Edits to a minibinder against a Pyrobaculum NEW3 domain

The surface covered by this 66-residue minibinder consisted mostly of beta strands, with a few adjoining loops, on the NPCBM-associated NEW3 domain of alpha-galactosidase from Pyrobaculum. All structures were computer models, and their effects on binding were predicted rather than measured.

Target sequence: MIANAQVATPSMQQSSFNVGVSYSPPYIYPGSIVQLYITVISIQPVPNLYIDINSSFKVLTGSTIQIKQISPGTPATFTAVIQVPLDARPGYYTIKVVTYTLMYSAESSINVEVLPFDFSSFVVARPMAYLPGQPVQLPVLVFNPTAGYIRARVAINGSAVSQNLNSSFPCDTLSPPRSNSTCFSKLHDT

Starting binder: MLKLKFIIEIEKDGKPVIKTTVFAKIDNGKLSKEYEIIEGLDGKKYLVQILVIDNDVIIQFNRIPE

Predicted starting complex, target first:
Amino acid sequence: MIANAQVATPSMQQSSFNVGVSYSPPYIYPGSIVQLYITVISIQPVPNLYIDINSSFKVLTGSTIQIKQISPGTPATFTAVIQVPLDARPGYYTIKVVTYTLMYSAESSINVEVLPFDFSSFVVARPMAYLPGQPVQLPVLVFNPTAGYIRARVAINGSAVSQNLNSSFPCDTLSPPRSNSTCFSKLHDT
Amino acid sequence: MLKLKFIIEIEKDGKPVIKTTVFAKIDNGKLSKEYEIIEGLDGKKYLVQILVIDNDVIIQFNRIPE
């Protein structure tokens, strides 16, 4: 009896597209805001692509990104923004990026190292509202994740299409340890 | 489109740490990747990152390990 061993080594089936993931900035801390860059390249057109971000971090923008079409041969880059929890322990965290169509999917993972706060960290964040032709007050949030006192003085100058905005009253605020403070920087037309 | 210039001074525990100028451009809430590494007034290196999220401008300062 002759036994035929059939070794079926199928050609490696690749997804129809390749996905790369990187992030910025290069140093990440608890509370940090991280920008993810998702690069897709395909040798064929890829219609109706979706990108999902799966992370224990809070996804601020781009948790699902919908793309009508990826043109062949040219890398296309998309962005998402995540925030590391303020109480995150230092260490490595995995972010999964799932890209898919009706026919195919690909999963990419990156590790992000979260550094400890023992390297004195300061966070300044501000919401902004703009109305053309009106005086503008811009709230300034000073986020202090450290064990010390942070005083911040923030003066803001600006310009819009038909308007130059200068700060005549900067925000000057003291943030106690591990707290936020808010003040306003007033901008007016010059 | 809105262009902003931030003149920022930061003290920690009464001591000057950072004095810098940061530029941000807001165009339809589009994110831009900008960061730079600066030297503080204390001689240490700091990562400065600028993000625009939903028309909010976020500027982060973090000390870089040596």
């Amino acid at each position: 009896m002759i036994a035929n061993a059939q070794v079926a080594t199928p050609s490696m089936q690749q997804s129809s597209f390749n996905v790369g993931v990187s992030y910025s900035p290069p140093y990440i801390y608890p509370g940090s805001i991280v920008q993810l860059y998702i690069t897709v390249i395909s040798i064929q057109p890829v219609p109706n692509l979706y990108i999902d971000i799966n992370s224990s971090f809070k996804v601020l923008t781009g948790s699902t990104i919908q793309i009508k079409q990826i043109s062949p041969g040219t890398p296309a880059t998309f962005t998402a923004v995540i925030q590391v929890p303020l109480d995150a322990r230092p260490g490595y965290y995995t972010i999964k990026v799932v890209t898919y169509t009706l026919m195919y999917s690909a999963e990419s993972s990156i590790n992000v190292e979260v550094l400890p706060f023992d390297f004195s960290s300061f966070v300044v964040a501000r919401p902004m509202a703009y109305l053309p032709g009106q005086p503008v007050q811009l709230p300034v949030l000073v986020f202090n994740p450290t064990a010390g006192y942070i005083r911040a003085r923030v003066a803001i100058n600006g310009s819009a299409v038909s308007q130059n905005l200068n700060s005549s009253f900067p925000c000057d605020t003291l943030s106690p340890p591990r707290s936020n403070s808010t003040c306003f920087s007033k901008l007016h037309d010059t | 489109m809105l262009k902003l210039k931030f003149i920022i001074e930061i003290e920690k525990d009464g001591k000057p740490v950072i004095k810098t100028t940061v530029f941000a451009k807001i165009d339809n809430g589009k994110l831009s990747k900008e960061y730079e590494i600066i030297e503080g007034l204390d001689g240490k290196k700091y990562l400065v990152q600028i993000l625009v999220i939903d028309n909010d401008v976020i500027i982060q300062f973090n000390r870089i390990p040596e």

Each mutant was built on and compared with the reference, meaning the best design up to that point.

1. With D to N at position 54 and R to L at position 63, binding was expected to stay level with the reference. Binder position 54, in a loop, had no stable contact either way. On the fifth strand, L63 kept the backbone hydrogen bond to target Y29 and traded packing against target F119 for a backbone bond to it and contact with D118. Backbone bonds need no particular side chain, which may explain the tolerance. Neither edit was kept.

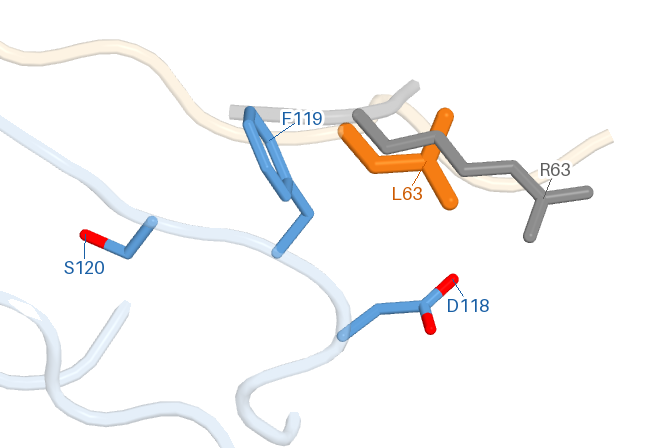
R to L at position 63 beside target D118, F119 and S120, with the old side chain gray, the new one orange and target residues blue. Dashes in these pictures mark polar contacts in a single prediction; the text counts only contacts that most of the models share.

2. The model estimated that E to Q at position 9 with I to D at position 10 greatly diminished binding, and both were dropped. On the binder's first strand, E9 had paired its backbone with target R153, whereas Q9 only grazed target R151. D10 lost the light contacts I10 had made around target I150. A charge beside that nonpolar residue may have disturbed the strand pairing, though the edits were not separated.

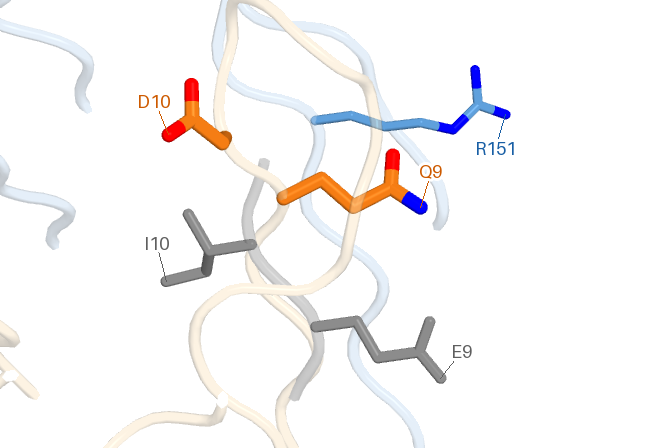
I to D at position 10 and E to Q at position 9 near target R151, with the old binder overlaid on the new pose.

3. Carrying I to W at position 7 and E to R at position 66, the mutant appeared to match the reference in predicted binding. Binder W7 kept the backbone bond to target A155 and added packing against A155 and N157, while the terminal residue stayed free of lasting contact. The extra packing brought no net benefit, so the reference stood.

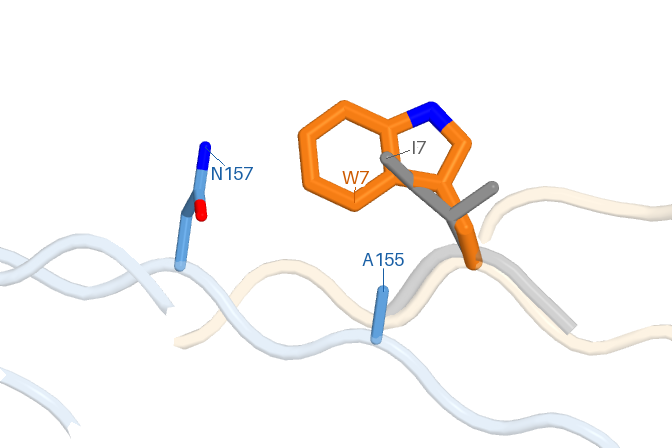
I to W at position 7, with target A155 and N157.

4. Under D to N at position 56 and R to Q at position 63, computed binding was essentially unaffected, and neither edit was retained. Binder position 56, on the fifth strand, only brushed the area around target R126 in either form. Q63 stopped packing against target F119 but kept the backbone bond to Y29, again suggesting that arginine was dispensable.

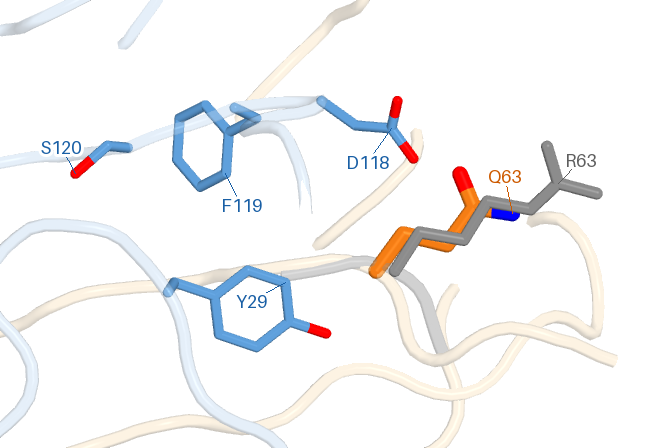
R to Q at position 63, with target Y29, D118, F119 and S120.

5. I to L at position 7 and R to Y at position 63 were expected to leave affinity intact. Both binder positions held their backbone bonds, to target A155 and Y29 respectively, and the tyrosine leaned on target D118 instead of F119. Binder E9 gained a salt bridge to target R153, but the starting design remained the reference.

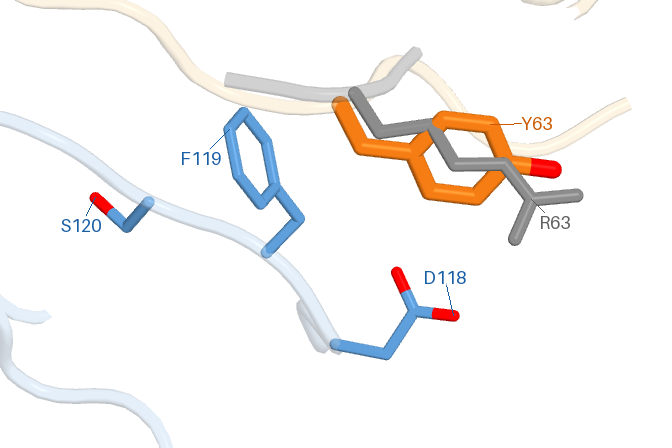
R to Y at position 63, with target D118, F119 and S120.

6. Swapped into the reference, E to I at position 9 and N to F at position 62 boosted predicted binding. Binder I9 met target R153 much as E9 had. On the fifth strand, N62 had packed only against target Y29, while F62 also reached S32, S120 and F122. A ring spanning the target's two aromatic residues was the likelier source of the gain, although it was not tested alone. Both edits were carried forward.

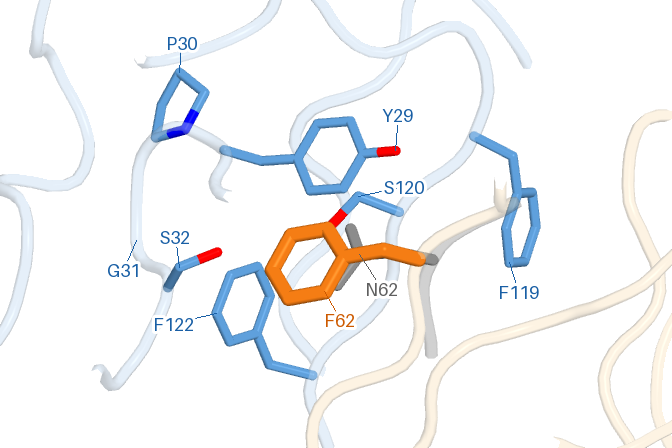
N to F at position 62, with target residues including Y29, S32, S120 and F122.

7. Once F to E at position 6, V to I at position 57 and I to V at position 58 were made, binding was expected to decrease. Binder F6, on the first strand, had rested against target A125 and I156, but E6 reached only I156. The two conservative fifth-strand edits preserved their contacts, and I57 added target P127. That made a carboxylate on a nonpolar patch the most plausible cause. None was kept.

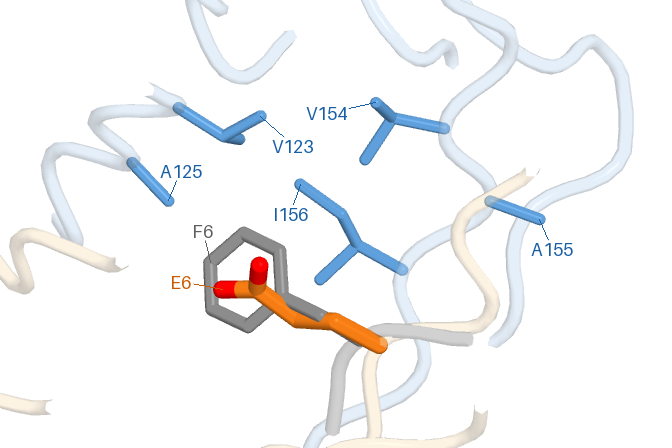
F to E at position 6, with target V123, A125 and V154 to I156.

8. By the model's estimate, L to V at position 4 with F to K at position 6 sharply diminished binding, so the reference held. Binder position 4 made only glancing contact before and after. K6 lost target A125, as E6 had, and binder F62 lost target F122. Since mutants with either charge fared poorly, this site probably preferred a hydrophobic side chain.

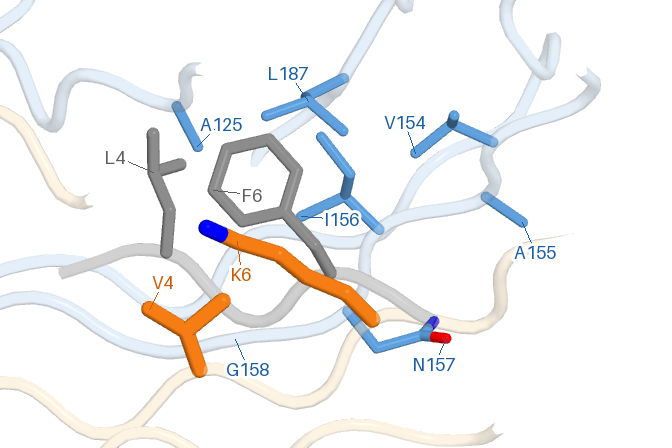
F to K at position 6 and L to V at position 4, with target residues including A125, I156 and N157.

9. With D to L at position 13 and F to E at position 62 in place, the modelled binder underperformed the reference and was set aside. In its loop, L13 kept backbone pairing with target Y149 but lost the aspartate's additional hydrogen bond there and its contact with G148. E62 still touched target Y29 and hydrogen-bonded to S32, but gave up S120 and F122. Either loss could have mattered.

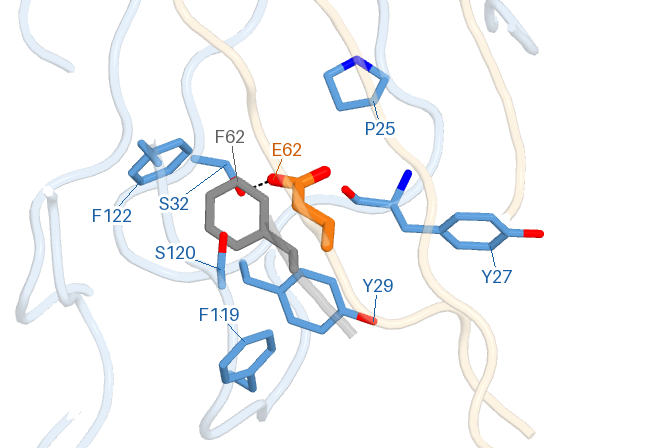
F to E at position 62, with target residues including Y29, S32, S120 and F122.

10. Predicted binding was better under I to T at position 7, I to E at position 9 and L to V at position 51. Binder T7 kept the backbone bond to target A155, and V51, on the fourth strand, still lay against target I33. The restored E9 formed a salt bridge with target R153, which isoleucine could not do. That pairing may have helped, as may the strand preference of threonine and valine. All three entered the reference.

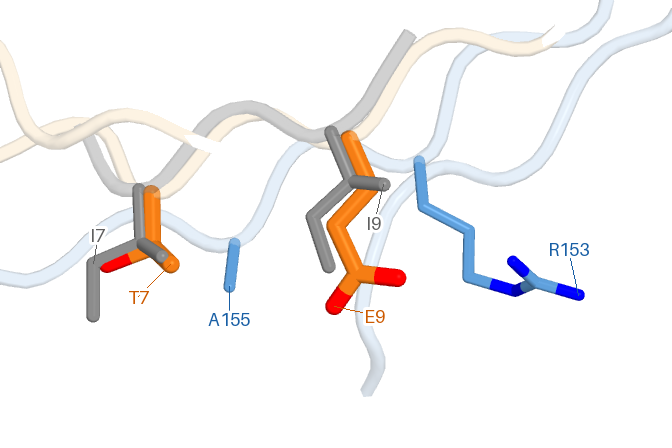
I to E at position 9 and I to T at position 7, with target R153 and A155.

11. I to L at position 10, Y to H at position 35 and P to K at position 65 were expected to lower affinity. Binder I10 had packed against target F119 and I150, whereas L10 met A152 instead. On the third strand, Y35 had covered target P25 and P26, but H35 only skimmed Y27. Position 65 stayed marginal. Lost nonpolar packing at either of the first two sites could explain the result, and the edits were discarded.

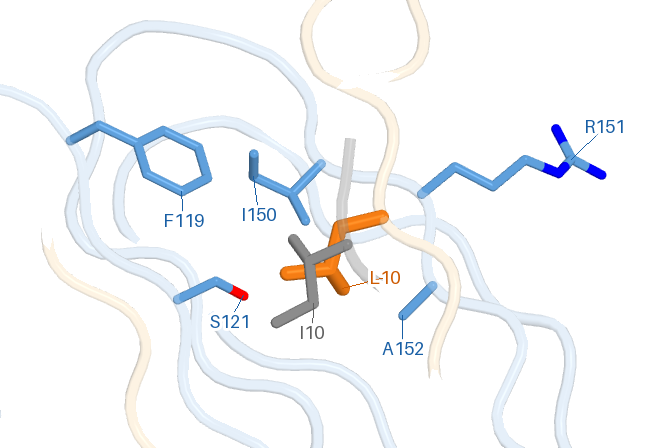
I to L at position 10, with target residues including F119, I150 and A152.

12. Introduced into the reference, F to M at position 6 and K to L at position 33 did not appreciably alter computed binding. Binder M6 kept target I156 but lost A125. On the third strand, K33 had hydrogen-bonded to the backbone of target S24 and touched I33, V34 and Q35, while L33 lay against target Q35 and V81. The edits may have been neutral or may have offset each other. The reference was unchanged.

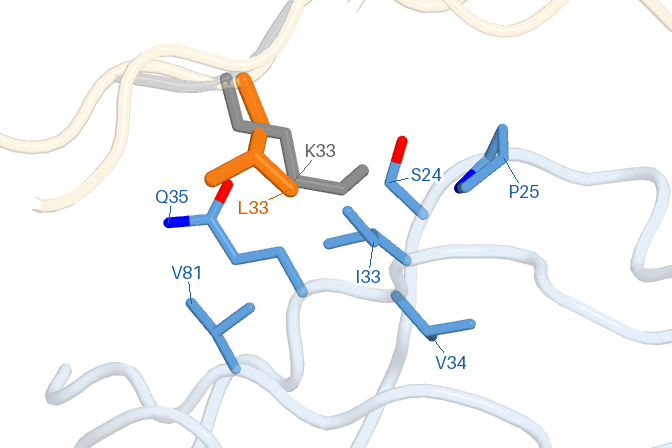
K to L at position 33, with target residues including S24, Q35 and V81.

13. For the mutant combining I to L at position 59, F to A at position 62 and R to Y at position 63, binding was expected to fall far below the reference. Binder L59 kept its backbone bond to target V123. A62 retained only target Y29, and Y63 lost arginine's salt bridge to target D118. Tyrosine had been tolerated in mutant 5, so the missing ring at 62 was the main suspect, though that earlier reference had lacked the salt bridge. Nothing was carried forward.

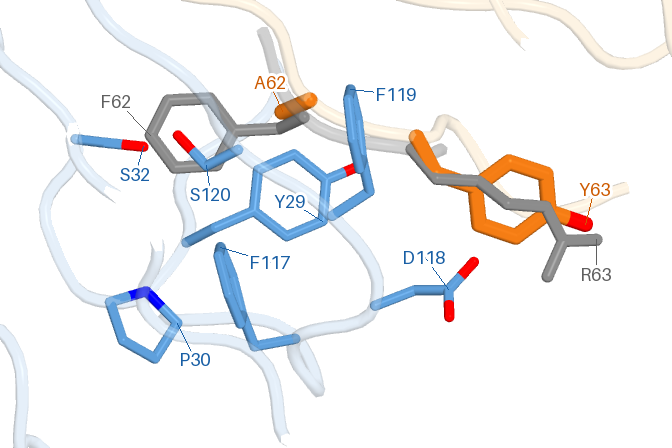
F to A at position 62 and R to Y at position 63, with target residues including Y29, S32, D118 and F119.

14. The model estimated that Y to D at position 35 with Q to K at position 60 weakened binding substantially, and both were dropped. Binder D35 hardly reached the target prolines that tyrosine had covered. On the fifth strand, Q60 had hydrogen-bonded to the backbone of target G31 and I33 and packed against I33 and F122, but K60 kept only the G31 bond. Aromatic rings stack well on proline, and an amide both donates and accepts hydrogen bonds, so both replacements probably fitted poorly.

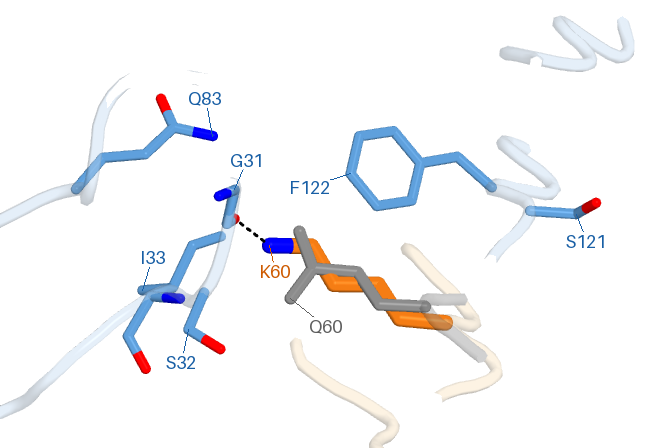
Q to K at position 60, with target residues including G31, I33 and F122.

15. With K to L at position 33 and Q to N at position 49, the binder was predicted to outbind the reference. Binder L33 again met target Q35 and V81. On the fourth strand, N49 preserved glutamine's contact with target P25 and its bond to the I33 backbone. Elsewhere, binder L4 gained packing with target I156, and Q60 with target S32. The contacts did not reveal which edit mattered more, and both were kept.

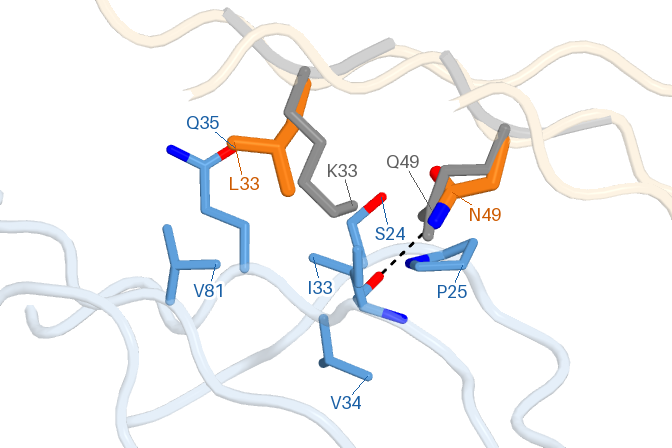
K to L at position 33 and Q to N at position 49, with target residues including P25, I33, Q35 and V81.

16. Under L to P at position 33 and N to Q at position 49, modelled binding was worse. Both positions kept their partners, but binder L4, I53 and Q60 lost packing with target I156, L60 and S32 respectively. Proline lacks a backbone NH and may have distorted the strand, or the longer amide at 49 may have shifted the fit. Neither was retained.

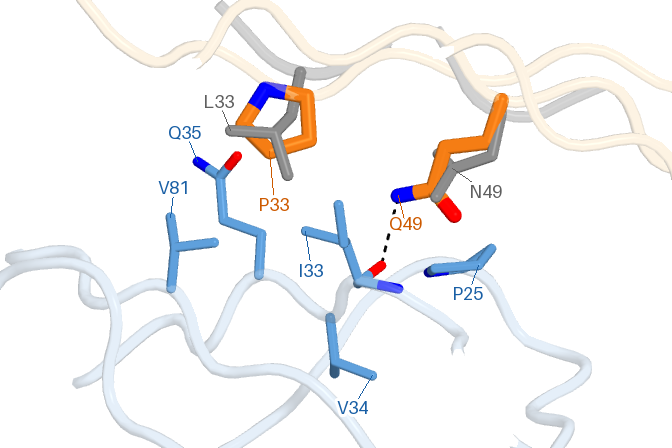
L to P at position 33 and N to Q at position 49, with target residues including P25, I33, Q35 and V81.

The best design overall was mutant 15, predicted to bind far better than the start, with a confidently modelled interface. Its new residues were T7, L33, N49, V51 and F62.

Final binder: MLKLKFTIEIEKDGKPVIKTTVFAKIDNGKLSLEYEIIEGLDGKKYLVNIVVIDNDVIIQFFRIPE

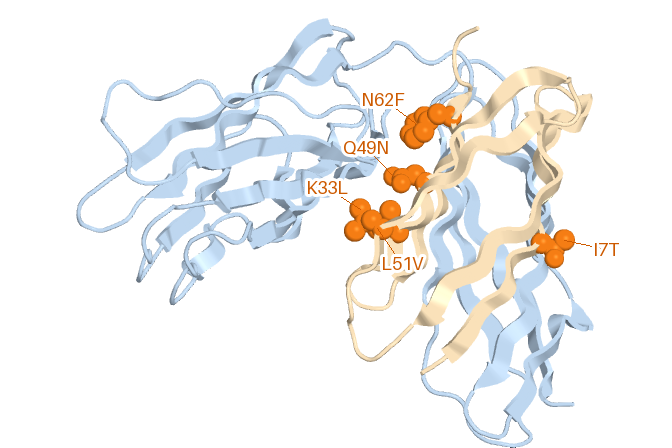
The final complex, with the target pale blue, the binder pale orange and side chains that differ from the start as orange spheres.

The predictions favored a binder that paired its first strand with the target's Y149 to S159 stretch and its fifth with target F119 to A125. Around that backbone pairing, they favored phenylalanine at binder position 62 against target Y29 and F122, a hydrophobic residue at 6 against target I156, isoleucine at 10, and tyrosine at 35 over the target prolines. The preferred polar residues were binder Q60 and D13, both bonding to target backbone, and E9 beside target R153. Binder L33 and N49 did well together, while positions 7 and 63 accepted varied side chains. With the caveat that every mutant combined edits, the predictions argued against charges at binder positions 6, 10, 35, 60 and 62, alanine at 62, and proline at 33.